# Refining a minibinder against a single-stranded DNA-binding protein

The target is a single-stranded DNA-binding protein from Rhodocyclales, possibly just one domain of it. The site consists of β-strands and adjoining loops, where hydrophobic side chains lie among arginines and lysines.

Target sequence: MSAVQPIPSQSPQTTIKPGQVLVVGRCVSAKRQGQLYVHLIVMPAPDPYSSPATVEVLAKTRQADSEQDVRLLCRLGGYRRSYKSVDRETGEVRNVQTADNKLFLLED

Starting binder sequence: NDMEEQFENMLEQFPLPRGRRIAKSKFREFMREVEREGLSEEELDEAFDIFMDEMYFMLMEMDEQQ

Computed backbone of the complex, before any changes:
Amino acid sequence: MSAVQPIPSQSPQTTIKPGQVLVVGRCVSAKRQGQLYVHLIVMPAPDPYSSPATVEVLAKTRQADSEQDVRLLCRLGGYRRSYKSVDRETGEVRNVQTADNKLFLLED
Amino acid sequence: NDMEEQFENMLEQFPLPRGRRIAKSKFREFMREVEREGLSEEELDEAFDIFMDEMYFMLMEMDEQQ
Repeated sequence: MSAVQPIPSQSPQTTIKPGQVLVVGRCVSAKRQGQLYVHLIVMPAPDPYSSPATVEVLAKTRQADSEQDVRLLCRLGGYRRSYKSVDRETGEVRNVQTADNKLFLLED
Repeated sequence: NDMEEQFENMLEQFPLPRGRRIAKSKFREFMREVEREGLSEEELDEAFDIFMDEMYFMLMEMDEQQ
């Protein structure tokens, strides 16, 4: 019997560029919306001190059925939105800007 | 208007002239169709959201292929 150092487990690596998100999780649902499919994905917590995240991933094709695991490389994109807010005391209308962030599946 | 402003804000993220021309052409078609159909405010908002997502995806793909 000889002393053996544990061999680190190797997993495939995906190069993640700025603005990209690797979504690894379980698909809860996938619905067609126009020409796209909207997938609801639950991402497991990355450690015992974090909560799971739920995200939507947009793709041109259906990526999974419910309860299937997925590994999707996405671009974090989206567009700026604004809405009007009325000051209760003056009636003055103000534009409030926000971001409508979305995850778009990168194909290949 | 609000839709046009939001559409132009999205286009600012994409530098390719061909993609911008295609998206602007599709936006004009979208506006003509919704004007003709007389959609409710809720229907128009939903249709516009879908349109924006589809255009973002198209532009993103064209940009990524350069």

The 66-residue binder met this site with helices 1 and 3. All structures and binding changes described here came from a computational model assessing predicted interfaces, and none was measured. Each step made replacements in the binder and compared the result with the template, the best design up to that point.

## Step 1: Q13Y/E54S

Binder Gln13, in helix 1, hydrogen-bonded to the backbone of target Gly78. Glu54, in helix 3, bonded to the backbone of target Gln35 and lay against Gln35 and Leu36.

Set against the template, the variant was predicted to be a far weaker binder and was dropped. It could not be placed reliably on the target, so its contacts are unknown. Disrupting backbone hydrogen bonds from both helices may have been responsible.

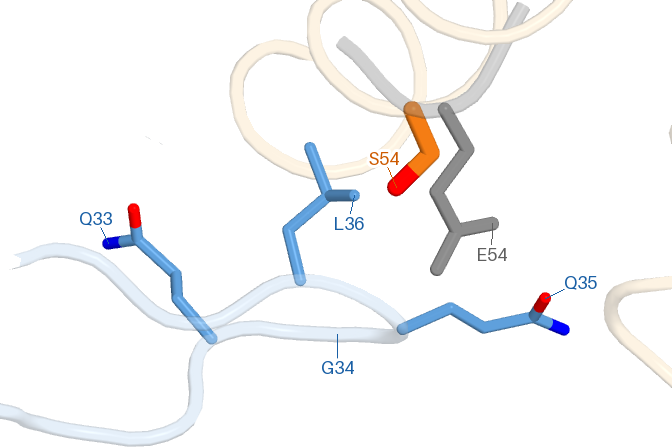
E54S near target Gln33, Gly34, Gln35 and Leu36, with the old side chain gray, the new one orange and target residues blue. In every panel, a dashed line is a polar contact in that particular model; the description keeps to bonds found in a majority of the models.

## Step 2: D2L/D45N

Neither Asp2 in helix 1 nor Asp45 in helix 3 touched the target consistently.

D2L/D45N appeared to improve predicted binding and became the template. Leu2 grazed target Ser82, Asn45 found no lasting partner, and binder Asn9 lost its hydrogen bond to target Arg80. These contacts do little to explain the gain.

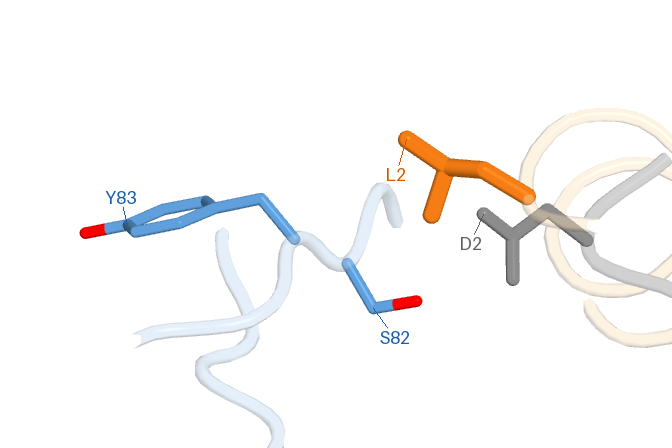
D2L beside target Ser82 and Tyr83.

## Step 3: L2V/I50V/Y56L

Binder Leu2 brushed target Ser82. In helix 3, Ile50 rested on target Gln33, and Tyr56 covered Gly77, Gly78 and Phe104.

The change seemed to hurt in the model, so the template stayed. Val2 lost touch with the target, while Val50 still met Gln33. Leu56 reached Gly78, Lys102 and Phe104 but left Gly77, and binder Asp53 lost its hydrogen bond to target Tyr79. Glycines leave a strand's backbone exposed, and a flat ring may cover it better than leucine, though Y56L was not tested alone.

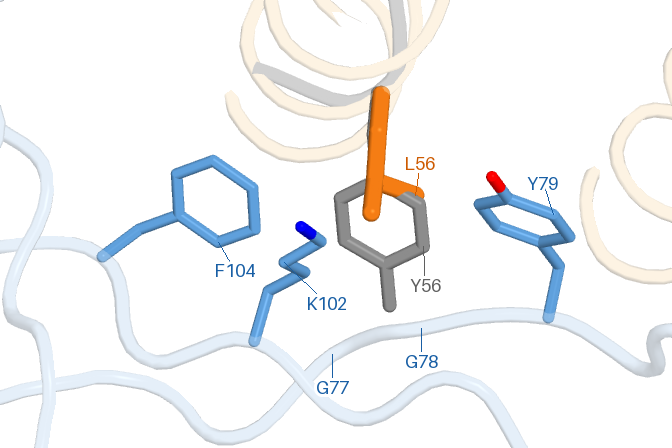
Y56L with target Gly77, Gly78, Tyr79, Lys102 and Phe104.

## Step 4: Y56T/F57M/M60W

These helix 3 residues surrounded target Phe104. Tyr56 also covered the target's glycines, Phe57 met Leu36, Ala59 and Lys60, and Met60 met Arg75 and Leu106.

For predicted binding, the combination was strongly detrimental, and it was discarded. All the new residues touched Phe104, but Thr56 left the glycines, Met57 left Leu36 and Ala59, and Trp60 traded Leu106 for Gly77. The surface around Phe104 probably mattered as well as the ring itself.

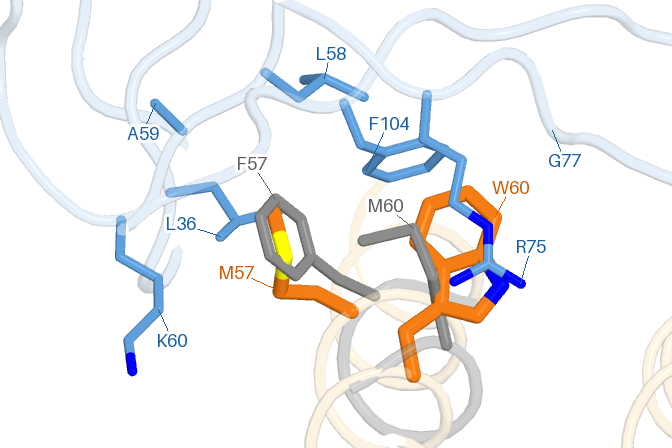
F57M and M60W among target Leu36, Lys60, Arg75, Gly77 and Phe104.

## Step 5: L2F/F57R

Binder Leu2 lay at the edge of target Ser82, while Phe57 sat among target Leu36, Ala59, Lys60 and Phe104.

In the prediction, these replacements heavily disfavored binding, and neither was kept. Phe2 only skimmed Ser82 and Tyr83. Arg57 hydrogen-bonded to the backbone of target Leu105, but lost Leu36 and Ala59 and brought a positive charge close to Lys60. Repulsion and poorer hydrophobic packing plausibly outweighed the new bond.

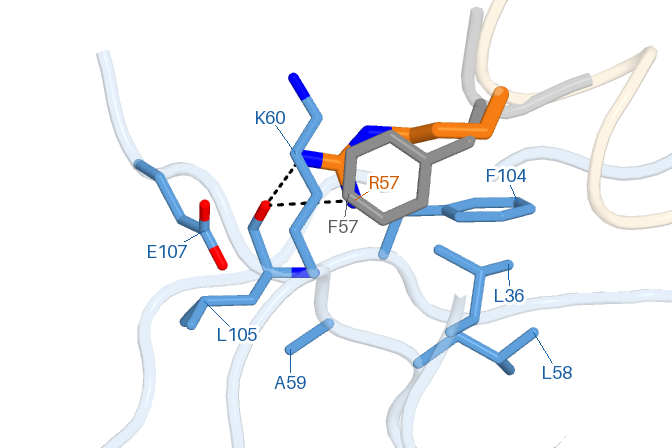
F57R near target Leu36, Ala59, Lys60, Phe104 and Leu105.

## Step 6: L2I/E54S

Binder Leu2 made light contact with target Ser82. Glu54 bonded to the target's Gln35 backbone and leaned on Gln35 and Leu36.

Following L2I/E54S, the binder was expected to bind more weakly, and the template was retained. Ile2 behaved much like leucine, whereas Ser54 lost the hydrogen bond and scarcely reached Gln35 or Leu36. Serine was probably too short, consistent with step 1.

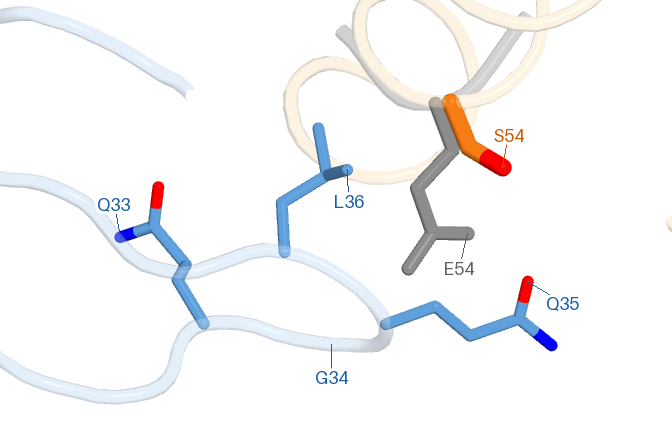
E54S facing target Gln33, Gly34, Gln35 and Leu36.

## Step 7: F48M/F57L

In helix 3, Phe48 grazed target Arg81, and Phe57 spanned target Leu36, Ala59, Lys60 and Phe104.

The variant was modelled as a weaker binder than the template and was set aside. Met48 made no stable contact, and Leu57 kept only Lys60 and Phe104. Binder Gln6 and Glu61 also stopped packing against target Arg81 and Lys60, respectively. Hydrophobicity alone at position 57 seemed insufficient, although F48M may have shared the blame.

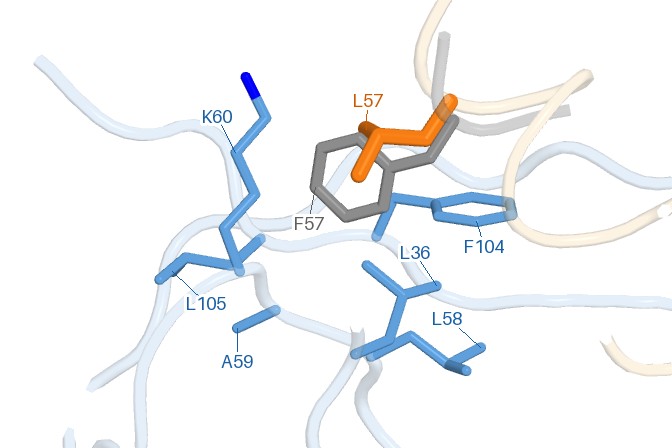
F57L near target Leu36, Ala59, Lys60 and Phe104.

## Step 8: E5L/M60S

Glu5 in helix 1 had no regular partner. Binder Met60 lay across target Arg75, Phe104 and Leu106.

E5L/M60S appeared to impair computed binding severely and was rejected. Neither new residue held a target contact. The likely cost was at position 60, where small, polar serine could not replace methionine's long nonpolar chain.

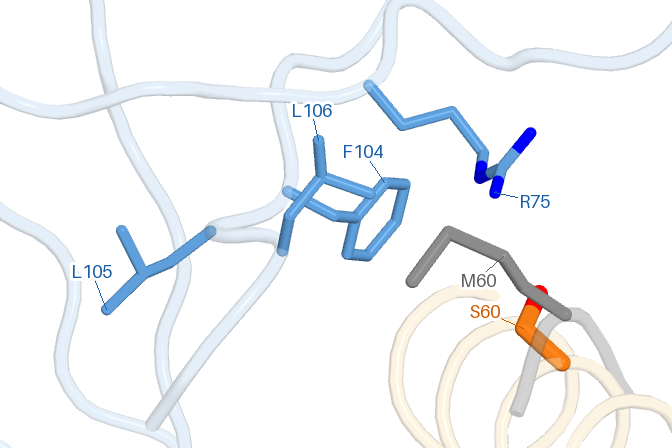
M60S opposite target Arg75, Phe104, Leu105 and Leu106.

## Step 9: F57V/E64M

Binder Phe57 contacted target Leu36, Ala59, Lys60 and Phe104. Glu64, late in helix 3, only brushed target Arg75 and Leu106 in this template.

The change seemed to do essentially nothing to predicted binding, so the template stood. Met64 grazed Leu106. Val57 lost Ala59 but kept Leu36, unlike methionine, arginine or leucine. That contact, along with new backbone hydrogen bonds from binder Met52 and Asp53 to target Tyr79, may explain why the smaller residue was tolerated.

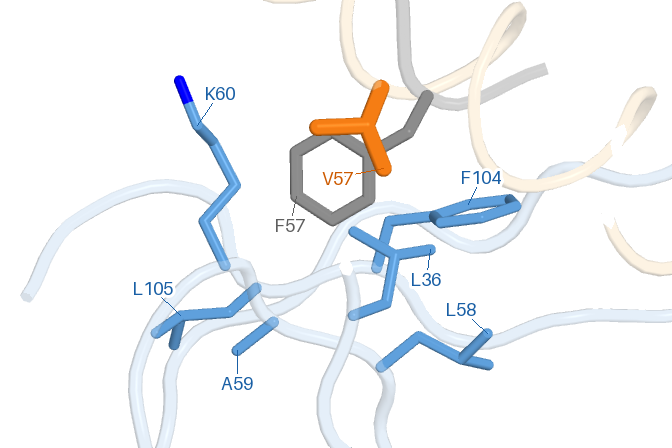
F57V with target Leu36, Ala59, Lys60 and Phe104.

## Step 10: Q6D/V34A

Gln6 in helix 1 lay against target Arg81 and hydrogen-bonded to it and to the Ser82 backbone. Val34, in helix 2, had no persistent target contact.

For predicted binding, Q6D/V34A was beneficial, and it became the template. Asp6 formed salt bridges with Arg80 and Arg81 and bonded to both the backbone and side chain of Ser82. Binder Leu2 settled against target Tyr83 and Asn95, and Asn9 against Arg80. Ala34 stayed off the interface, so matching a carboxylate to this basic strand was the likelier cause.

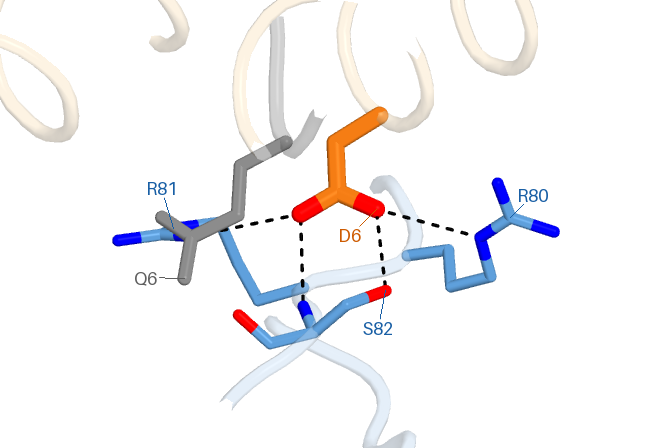
Q6D beside target Arg80, Arg81 and Ser82.

## Step 11: I50A/D53N/E61M

In helix 3, Ile50 touched target Gln33. Asp53 met target Leu58, hydrogen-bonded to Tyr79 and formed a salt bridge with Lys102, while Glu61 formed one with Lys60.

These replacements sharply disfavored binding in the model and were not carried forward. Ala50 still touched Gln33. Asn53 kept Leu58 and bonded to Gln33 but lost Tyr79 and Lys102, and Met61 disengaged. Binder Asp6 also lost its bridge to target Arg80. Removing acids from a basic site may have been costly, but the individual effects could not be separated.

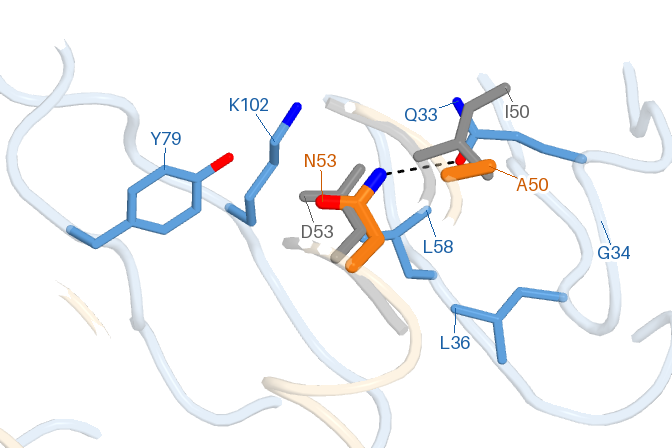
D53N and I50A near target Gln33, Leu58, Tyr79 and Lys102.

## Step 12: N9A/E64A

Asn9 in helix 1 rested on target Arg80, and binder Glu64 just reached target Leu106.

Following N9A/E64A, the binder was predicted to bind about as strongly as before, leaving the template unchanged. Ala9 only grazed Arg80, and Ala64 had no lasting contact. Neither original side chain seemed to contribute much.

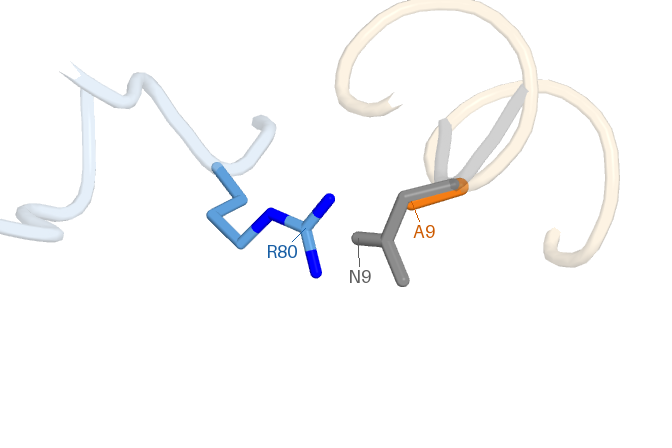
N9A next to target Arg80.

## Step 13: N9A/M58L

Binder Asn9 lay against target Arg80, whereas Met58 in helix 3 did not engage the target.

Set against the template, this variant was an equivalent binder in the model and was not adopted. Ala9 again skimmed Arg80, binder Leu58 remained uninvolved, and Leu2 slipped off target Asn95. Asparagine at position 9 again looked dispensable.

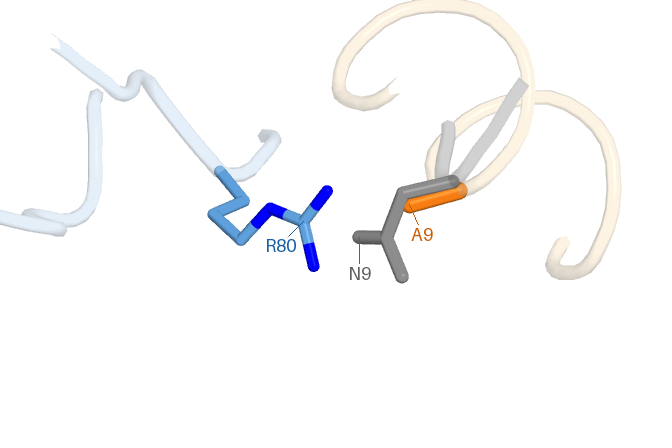
N9A and target Arg80.

## Step 14: E5W/N9Q

In helix 1, Glu5 now brushed target Arg80, which Asn9 contacted more fully.

E5W/N9Q appeared to have no real effect on predicted binding, so the template remained. Trp5 grazed target Ser82 and Gln97, and Gln9 hydrogen-bonded to Gln97. Meanwhile, binder Asp6 lost its bridge to Arg80, and Leu2 left target Asn95. Gains and losses may have cancelled.

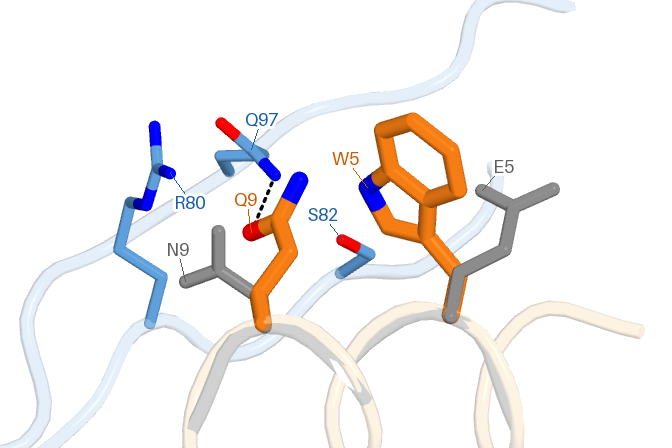
N9Q and E5W near target Arg80, Ser82 and Gln97.

## Step 15: N9D/D53P/E64A

Binder Asn9 touched target Arg80, Asp53 engaged target Leu58, Tyr79 and Lys102, and Glu64 skimmed target Leu106.

The change seemed to help in the prediction and gave a new template. Asp9 formed a salt bridge with Arg80, although binder Asp6 lost its bridge to Arg81. Pro53 exchanged its old partners for target Phe104, and binder Tyr56 gained Tyr79. Ala64 made no steady contact, as in step 12.

The added charge pairing, the new nonpolar packing or both may have produced the gain. Proline often strains a helix, so its presence here is no general recommendation. The result also showed that Asp53 was replaceable, at least in this combination.

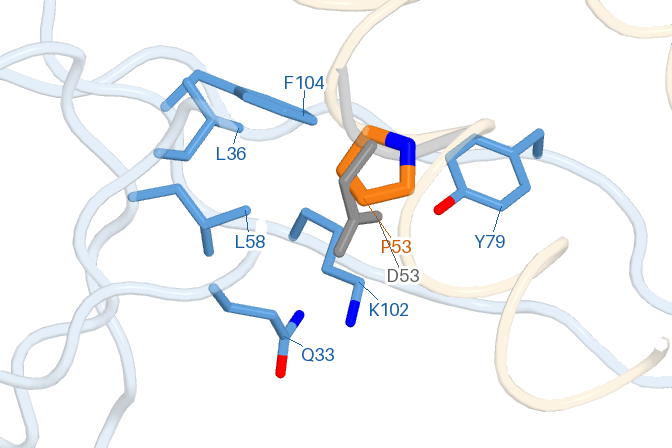
D53P among target Leu58, Tyr79, Lys102 and Phe104.

## Step 16: D6F/M60N

Binder Asp6 lay along target Arg80, Arg81 and Ser82, with a salt bridge to Arg80 and hydrogen bonds to Ser82. Met60 covered target Arg75, Phe104 and Leu106.

For computed binding, D6F/M60N was highly detrimental, and it was dropped. Phe6 touched Arg81 and Ser82 without the polar bonds, and binder Leu2 came away from target Ser82, Tyr83 and Lys84. Asn60 hydrogen-bonded to Arg75 but lost the hydrophobic packing. Each helix probably lost an anchor.

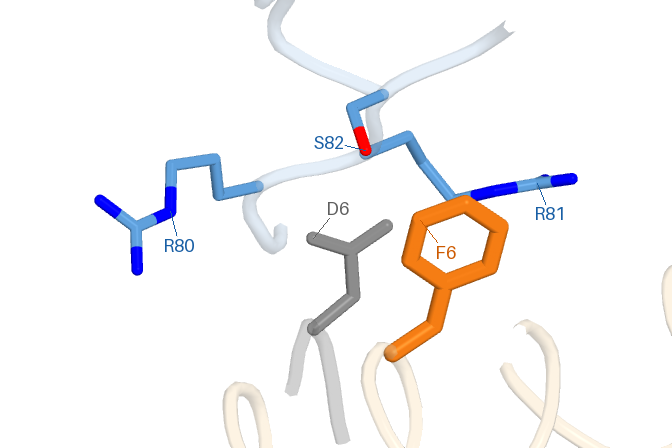
D6F against target Arg80, Arg81 and Ser82.

## The final design

The best design came from step 15 and carried D2L/Q6D/N9D/V34A/D45N/D53P/E64A. It was predicted to bind far better than the starting binder, with a confidently modelled interface.

Final binder sequence: NLMEEDFEDMLEQFPLPRGRRIAKSKFREFMREAEREGLSEEELNEAFDIFMPEMYFMLMEMDAQQ

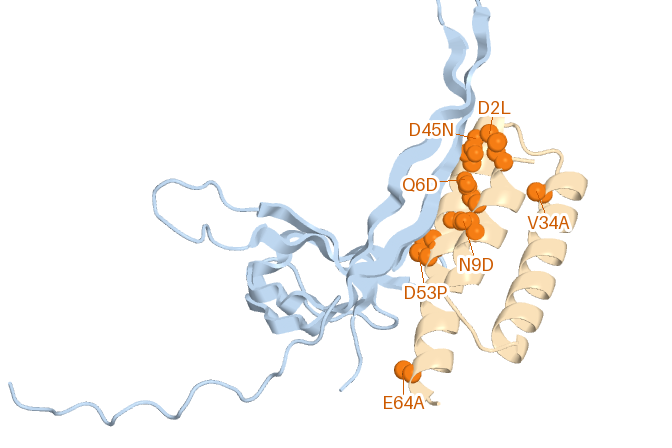
The final complex, with the target pale blue, the binder pale orange and side chains that differ from the start shown as orange spheres.

## What this target wants from a binder

Along the target's Arg80–Ser82 strand, the predictions favored acidic and hydrogen-bonding side chains. Binder Asp6 and Asp9 paired with Arg80, while Asp49 and Asn45 engaged Arg81. Nearby, Leu2 added packing against target Ser82, Tyr83, Lys84 and Asn95.

Around target Phe104, they favored well-fitted hydrophobic residues: a ring at binder position 56 over the glycines, phenylalanine or possibly valine at 57 reaching Leu36, and methionine at 60 reaching Leu106. Pro53 also joined this patch. At its edges, the best design kept Glu54 for the target's Gln35 backbone and Glu61 for Lys60. Binder positions 5, 58 and 64 seemed tolerant.

The predictions argued against short polar residues at binder positions 54 and 60, a positive charge at 57, and phenylalanine in place of Asp6. Since every replacement was tested alongside others, these preferences remain inferences.